# Tuning a minibinder against an SprT-like protein

The target is an SprT-like domain-containing protein from Thermodesulfobacteriota.

Target sequence: MSSSSLVRILSQGKKVTSYLRKFNNFYELENIFYLCELNLIEKFKLSEREISRLIYDIYILKENKFFKNRFATILKGKILHDLPSKRKDFYVICLNKNKIFHKKNPFLKELLLYILTHELIHLVRFIRYESNFYSKYKWEEEKFVHNLTKKALKDFTNLPHMNKVFYYFDQIYS

Starting binder: NSYSPENMIATVIVMGRNPDLSQEDLELVAEIMADAFGLDLDEIVFTIERVPEGVIITYYRRGEDDQ

Structure prediction before any mutation:
């Protein structure tokens, strides 16, 4: 509904643009990402101040060492020069193209919902000072965020593959 | 040349210790961050410096003689 107060969801980079053509509908992918953010705002009861601090972009990248076998990773940047901007910290969520966007992924929607929600929960926990960026991949934090992800997505269990995606990640984080 | 202070656009610190990443991996990170700022990758050059907190990336406008 209200999208103008939300952070930018998609990258404008060449790499993302080239990949997004495969969806035949750039708007459909953007809607999935927007749905994740709206659901997160509702489930975590984010204040307007917290929403204004949830500043991130999403990139879809070919597999590389930066992912370290993960479906996604988060970059955190701080601008040190050139800006009198109040926006000091920003995040970039990188999605692993090879693990997520392969041709015959029947779970694509449910997998994207899970992965993006999982990464956004990390960001919420950063802005709430419940965890820090440097320890986000500790086993205890990943297991905790996994359980929060399933809670946040419980209203989506009517989707055909949502419970299968939950089961898959239950095996990883058990 | 392009790396002169008068060509500097921005300096960014990308947080996180990633000692296993090669120079090529860090160059990818620098390109991602530049694109996120809206910088045209064809019109910039950058340097990367490893620091304890992560990496410092400095972006410069590409000089004409870099063609």
């Amino acid at each position: 509904m209200s999208s103008s107060s939300l952070v930018r969801i998609l990258s404008q980079g060449k790499k993302v643009t080239s990949y997004l053509r495969k969806f035949n509908n750039f708007y459909e992918l953007e809607n999935i990402f927007y749905l994740c953010e709206l659901n997160l705002i509702e489930k975590f009861k984010l204040s307007e101040r917290e929403i204004s601090r949830l500043i991130y972009d999403i990139y879809i990248l070919k597999e590389n060492k930066f992912f370290k076998n993960r479906f996604a990773t988060i970059l955190k940047g701080k601008i040190l020069h050139d800006l009198p901007s109040k926006r000091k910290d920003f995040y970039v969520i990188c999605l692993n193209k090879n693990k997520i966007f392969h041709k015959k992924n029947p779970f694509l929607k449910e997998l994207l919902l899970y992965i993006l929600t999982h990464e956004l929960i990390h960001l919420v926990r950063f802005i709430r000072y419940e965890s820090n960026f440097y320890s986000k991949y500790k086993w205890e934090e990943e297991k905790f965020v996994h359980n929060l992800t399933k809670k946040a997505l419980k209203d989506f269990t009517n989707l055909p593959h949502m419970n299968k995606v939950f089961y898959y990640f239950d095996q990883i984080y058990s | 040349n392009s790396y002169s202070p008068e060509n500097m656009i921005a300096t960014v610190i990308v947080m996180g210790r990633n000692p296993d990443l090669s120079q090529e991996d860090l160059e990818l990170v620098a390109e991602i961050m530049a694109d996120a700022f809206g910088l045209d990758l064809d019109e910039i050059v950058f340097t990367i410096e490893r620091v304890p907190e992560g990496v410092i990336i400095t972006y410069y406008r590409r000089g004409e003689d870099d063609q």

All structures and effects on binding described here are computed predictions, not measurements.

## 1. D20→Y and L21→S

What do the loop replacements D20→Y and L21→S do? They are expected to reduce affinity, so the starting design remains the template, the best design so far. Binder L21 rests against target K65 and F66, while D20 only grazes K65. The variant has no reliable pose, but serine plausibly offers too little nonpolar surface to replace leucine.

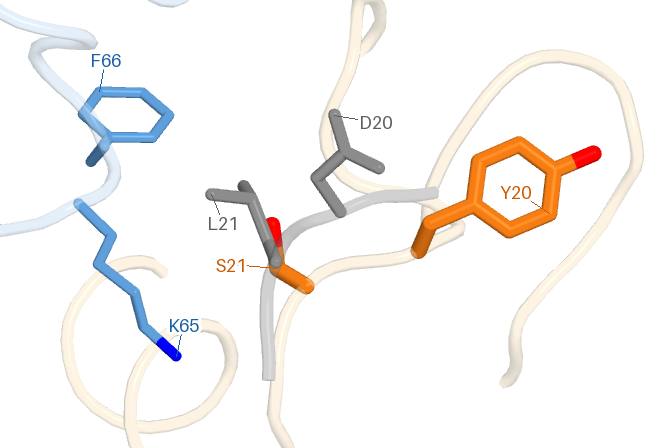
D20→Y and L21→S near target K65 and F66, with old side chains gray, new ones orange and target residues blue. Here and below, any dashes link polar atoms that lie close in one sampled model; the description keeps to bonds found in a majority of the models.

## 2. L21→R and D35→E

How does L21→R fare alongside D35→E in the first helix? The pair ranks far worse. It puts a charge where leucine meets target F66 and lengthens the aspartate that hydrogen-bonds to target Y59. Either could disturb the fit, but the modelled complex is too uncertain to tell.

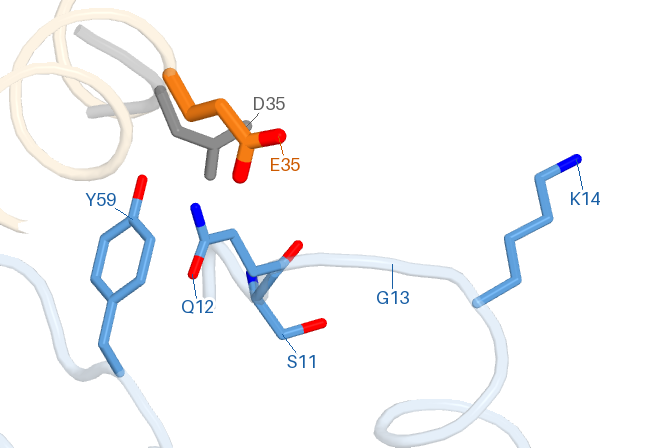
D35→E with target S11, Q12, G13, K14 and Y59.

## 3. M15→W and D35→E

What if D35→E comes with M15→W in the first strand? This variant ranks worse. Binder M15 pairs its backbone with target K76 and lies against F133 and Y134. A rigid tryptophan may fit there less easily than flexible methionine, though no dependable pose emerges and D35→E may share the blame.

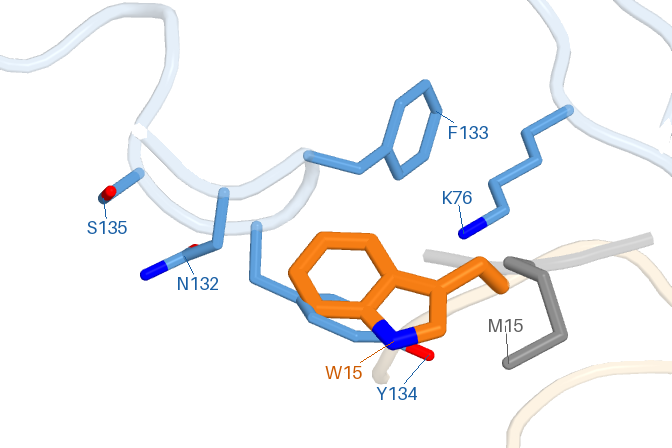
M15→W, laid onto the template's pose, near target K76, F133 and Y134.

## 4. V12→Y and A36→V

Is there room for V12→Y in the strand and A36→V in the helix? Predicted affinity falls. Tyrosine makes firmer contact with target F90, and the new valine touches target Y59, but position 36 loses its backbone hydrogen bond to Y59. Binder M33 also leaves target L75, suggesting that the added bulk shifts the helix.

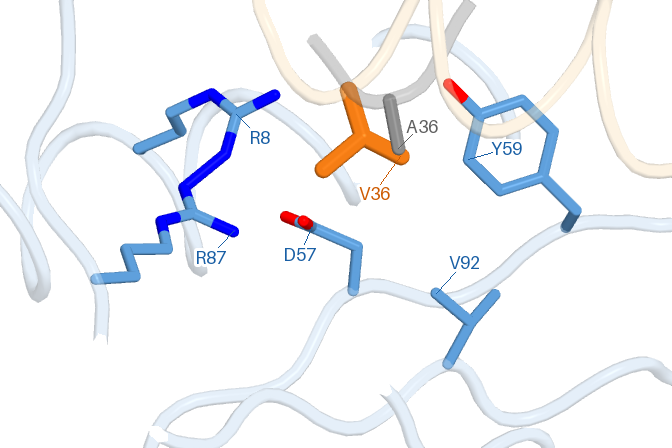
A36→V among target R8, D57, Y59, R87 and V92.

## 5. E31→D

Does shortening a helix side chain with E31→D matter? The ranking hardly moves, and the template stays. Neither acid holds a steady contact with the target, which probably explains the tolerance. Binder A36 loses its backbone hydrogen bond to target R8 at no evident cost.

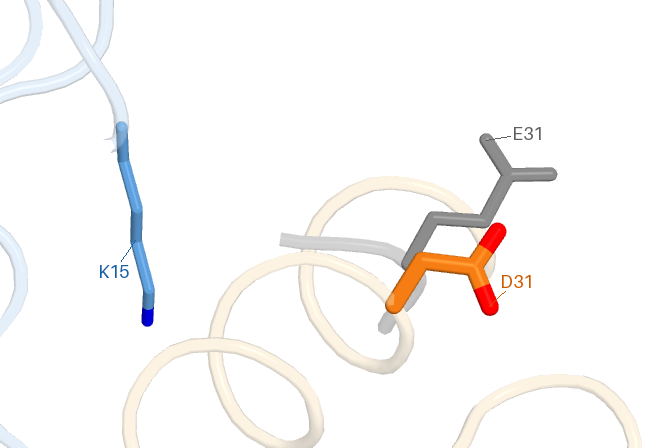
E31→D near target K15.

## 6. V29→E and F37→Y

What follows from making the helix more polar with V29→E and F37→Y? The design ranks far worse and cannot be placed reliably. In the template, V29 meets target F66, and F37 meets target I79 and F90. Burying a charge or a hydroxyl against such nonpolar partners is likely to be costly.

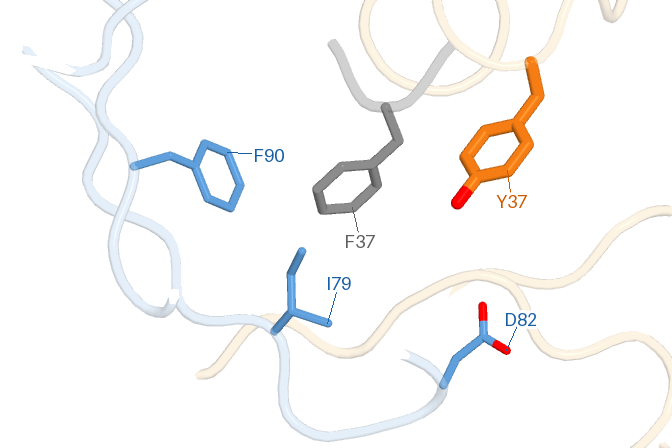
F37→Y, laid onto the template's pose, near target I79, D82 and F90.

## 7. V12→R and L28→P

How about V12→R in the strand with L28→P in the helix? Together they are expected to reduce affinity sharply. Binder V12 only brushes target K78, L80 and F90, as L28 does target N64, so lost contacts explain little. With no trustworthy pose, one can only infer that proline disrupts the helix or that arginine suits its largely nonpolar surroundings poorly.

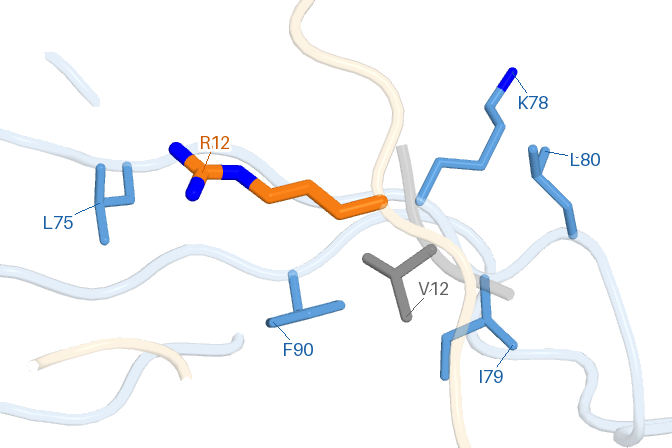
V12→R, laid onto the template's pose, near target K78, L80 and F90.

## 8. T11→Y and V12→Y

Can the strand take adjacent tyrosines, T11→Y and V12→Y? The result ranks far worse. Binder T11 lies against target L80 and H81 and hydrogen-bonds to their backbone. The large rings might obstruct this pairing, although the variant's placement is unresolved.

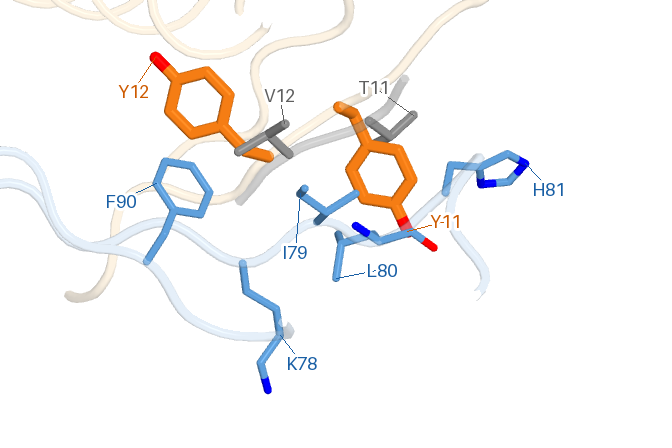
T11→Y and V12→Y, laid onto the template's pose, near target L80, H81 and F90.

## 9. D20→A

What does removing a loop charge with D20→A change? Predicted affinity stays about level, and the replacement is not kept. Alanine skims target K65 just as aspartate does, so the charge appears to contribute little.

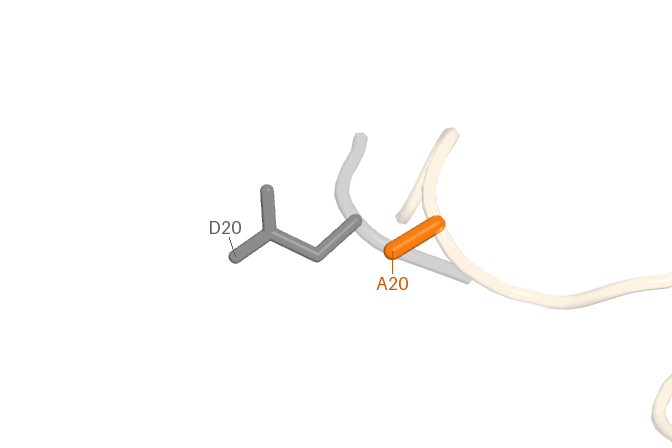
D20→A, with no target residue close enough to draw.

## 10. I13→L and R17→E

What happens with I13→L in the strand and the charge reversal R17→E in the loop? The pair ranks better and becomes the template. Leucine preserves the backbone pairing with target K78 and the contacts with K78 and L80. Where arginine has no steady partner, E17 forms salt bridges with target K68 and R70. Matching this positive patch is a plausible cause, though neither replacement is tested alone.

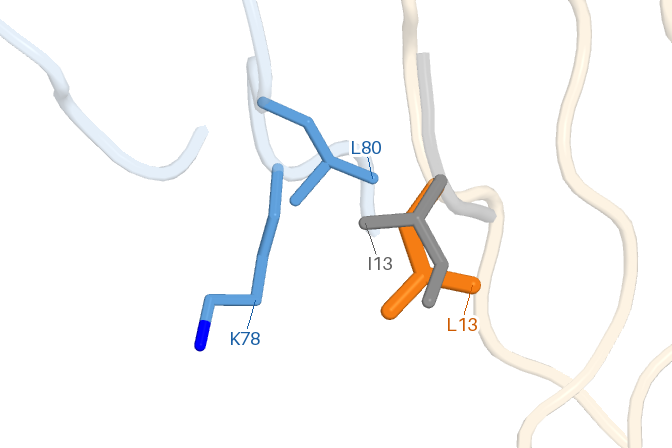
I13→L beside target K78 and L80.

## 11. N18→F and D35→F

How do aromatic rings fare at N18→F in the loop and D35→F in the helix? They are expected to reduce affinity. Binder N18 has no steady contact in this template, whereas F18 reaches target F66. F35 lies against target L10 and Y59 but gives up aspartate's hydrogen bond to Y59, a loss that may outweigh the new packing.

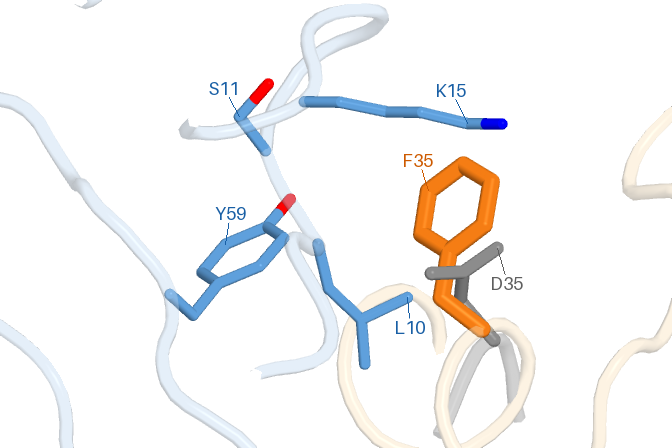
D35→F with target L10, S11, K15 and Y59.

## 12. M15→S and V29→L

What comes of pairing M15→S in the strand with V29→L in the helix? The design ranks about the same, leaving the template unchanged. Serine retains the backbone pairing with target K76, loses contact with K78 and adds a hydrogen bond to Y134. Leucine reaches target L75 as well as F66. Both may be neutral, or their effects may cancel.

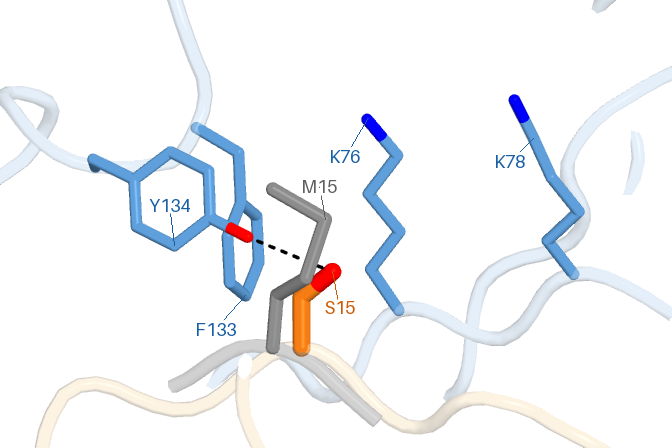
M15→S near target K76, K78, F133 and Y134.

## 13. F37→L

What does trading a ring for a branched side chain, F37→L, do in the helix? It is expected to enhance affinity and joins the template. Phenylalanine in the preceding design leans on target I79, while leucine settles against F90, and binder A36 loses some packing with target Y59. The smaller hydrophobic residue may fit more comfortably, though the contacts alone do not explain the gain.

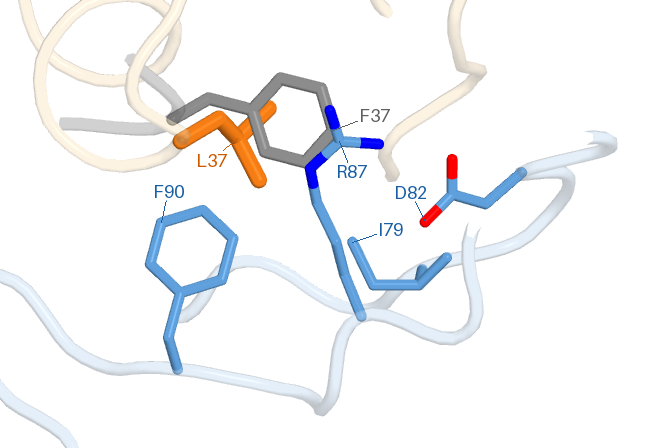
F37→L among target I79, D82, R87 and F90.

## 14. D35→L

And D35→L alone, in the same helix? It ranks worse. Here aspartate forms a salt bridge with target R8 and a hydrogen bond with Y59, whereas leucine keeps only the packing against Y59. This suggests that aspartate's polar interactions matter, consistent with step 11.

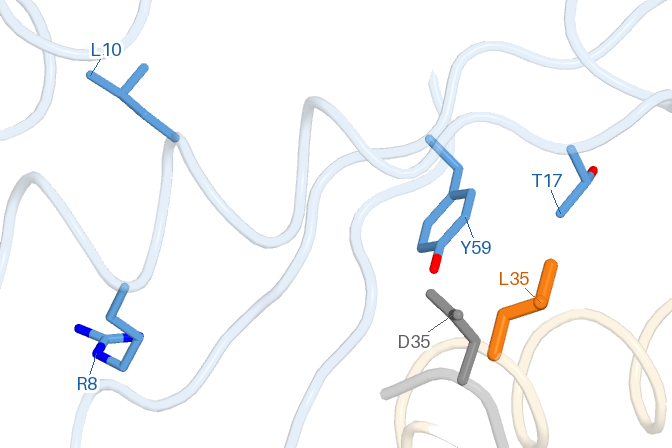
D35→L with target R8, L10, T17 and Y59.

## 15. V14→D

How does the strand respond to an acid, V14→D? Expected affinity drops. Valine lightly touches target L75 and K76, while aspartate only grazes K76 and forms no salt bridge. Such faint contacts say little, and the cost may come from aspartate's poor suitability for strands.

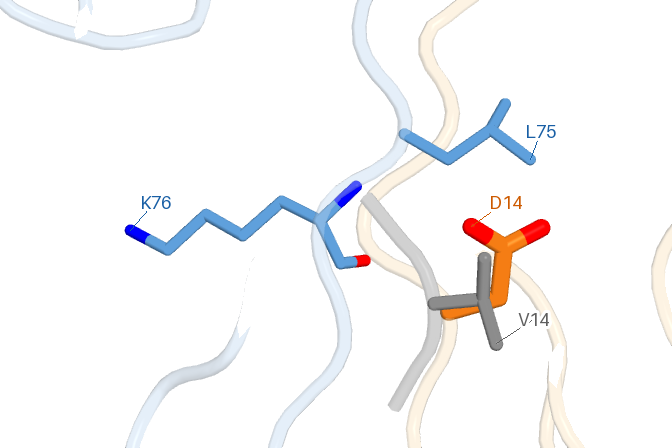
V14→D beside target L75 and K76.

## 16. G16→Y and A36→S

Where do G16→Y in the loop and A36→S in the helix lead? The design ranks better, and both are kept. Serine loses alanine's contact with target F90, but retains the backbone hydrogen bond to Y59 and adds a hydrogen bond to D57. Tyrosine, like glycine, makes only glancing contacts around target L75 and F133, while binder E17 now nestles against target K68 and R70. Either replacement could be responsible.

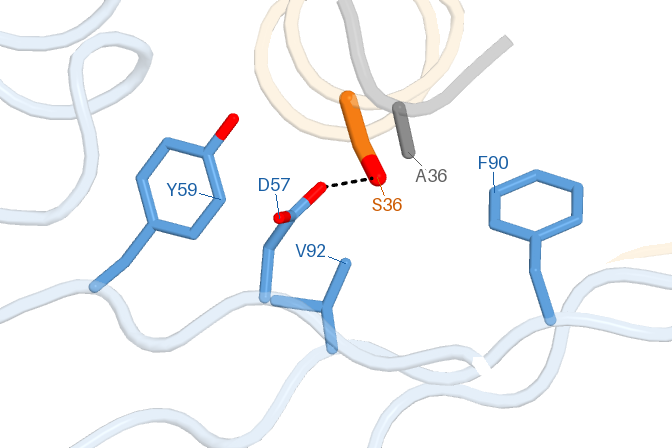
A36→S among target D57, Y59, F90 and V92.

## What this target wants

The best design carries I13→L, G16→Y, R17→E, A36→S and F37→L. It ranks far better than the start, and its interface is predicted with confidence.

Final binder: NSYSPENMIATVLVMYENPDLSQEDLELVAEIMADSLGLDLDEIVFTIERVPEGVIITYYRRGEDDQ

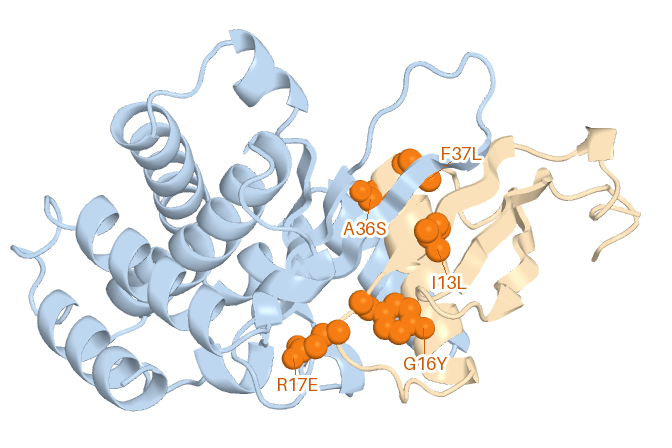
The final complex, with the target pale blue, the binder pale orange and side chains that differ from the start as orange spheres.

The predictions favor a binder strand whose positions 11, 13 and 15 pair with the target's backbone between K76 and H81. Threonine suits 11, and branched nonpolar residues suit 12 to 14. Position 15 takes methionine, or serine when accompanied by V29→L.

They also favor nonpolar side chains at binder positions 21, 29, 32, 33 and 37, covering the target surface around F66, L75, F90 and V92, with leucine preferred to phenylalanine at 37. Polar partners border this patch: aspartate at 35 for target Y59 and, on the evidence of paired replacements, glutamate at 17 for target K68 and R70 and serine at 36 for target D57.

The clearest things to avoid are leucine at binder position 35 and aspartate at 14. Paired replacements also argue against polar or charged residues at 21 and 29, bulky ones at 11, 12 and 15, and proline within the helix.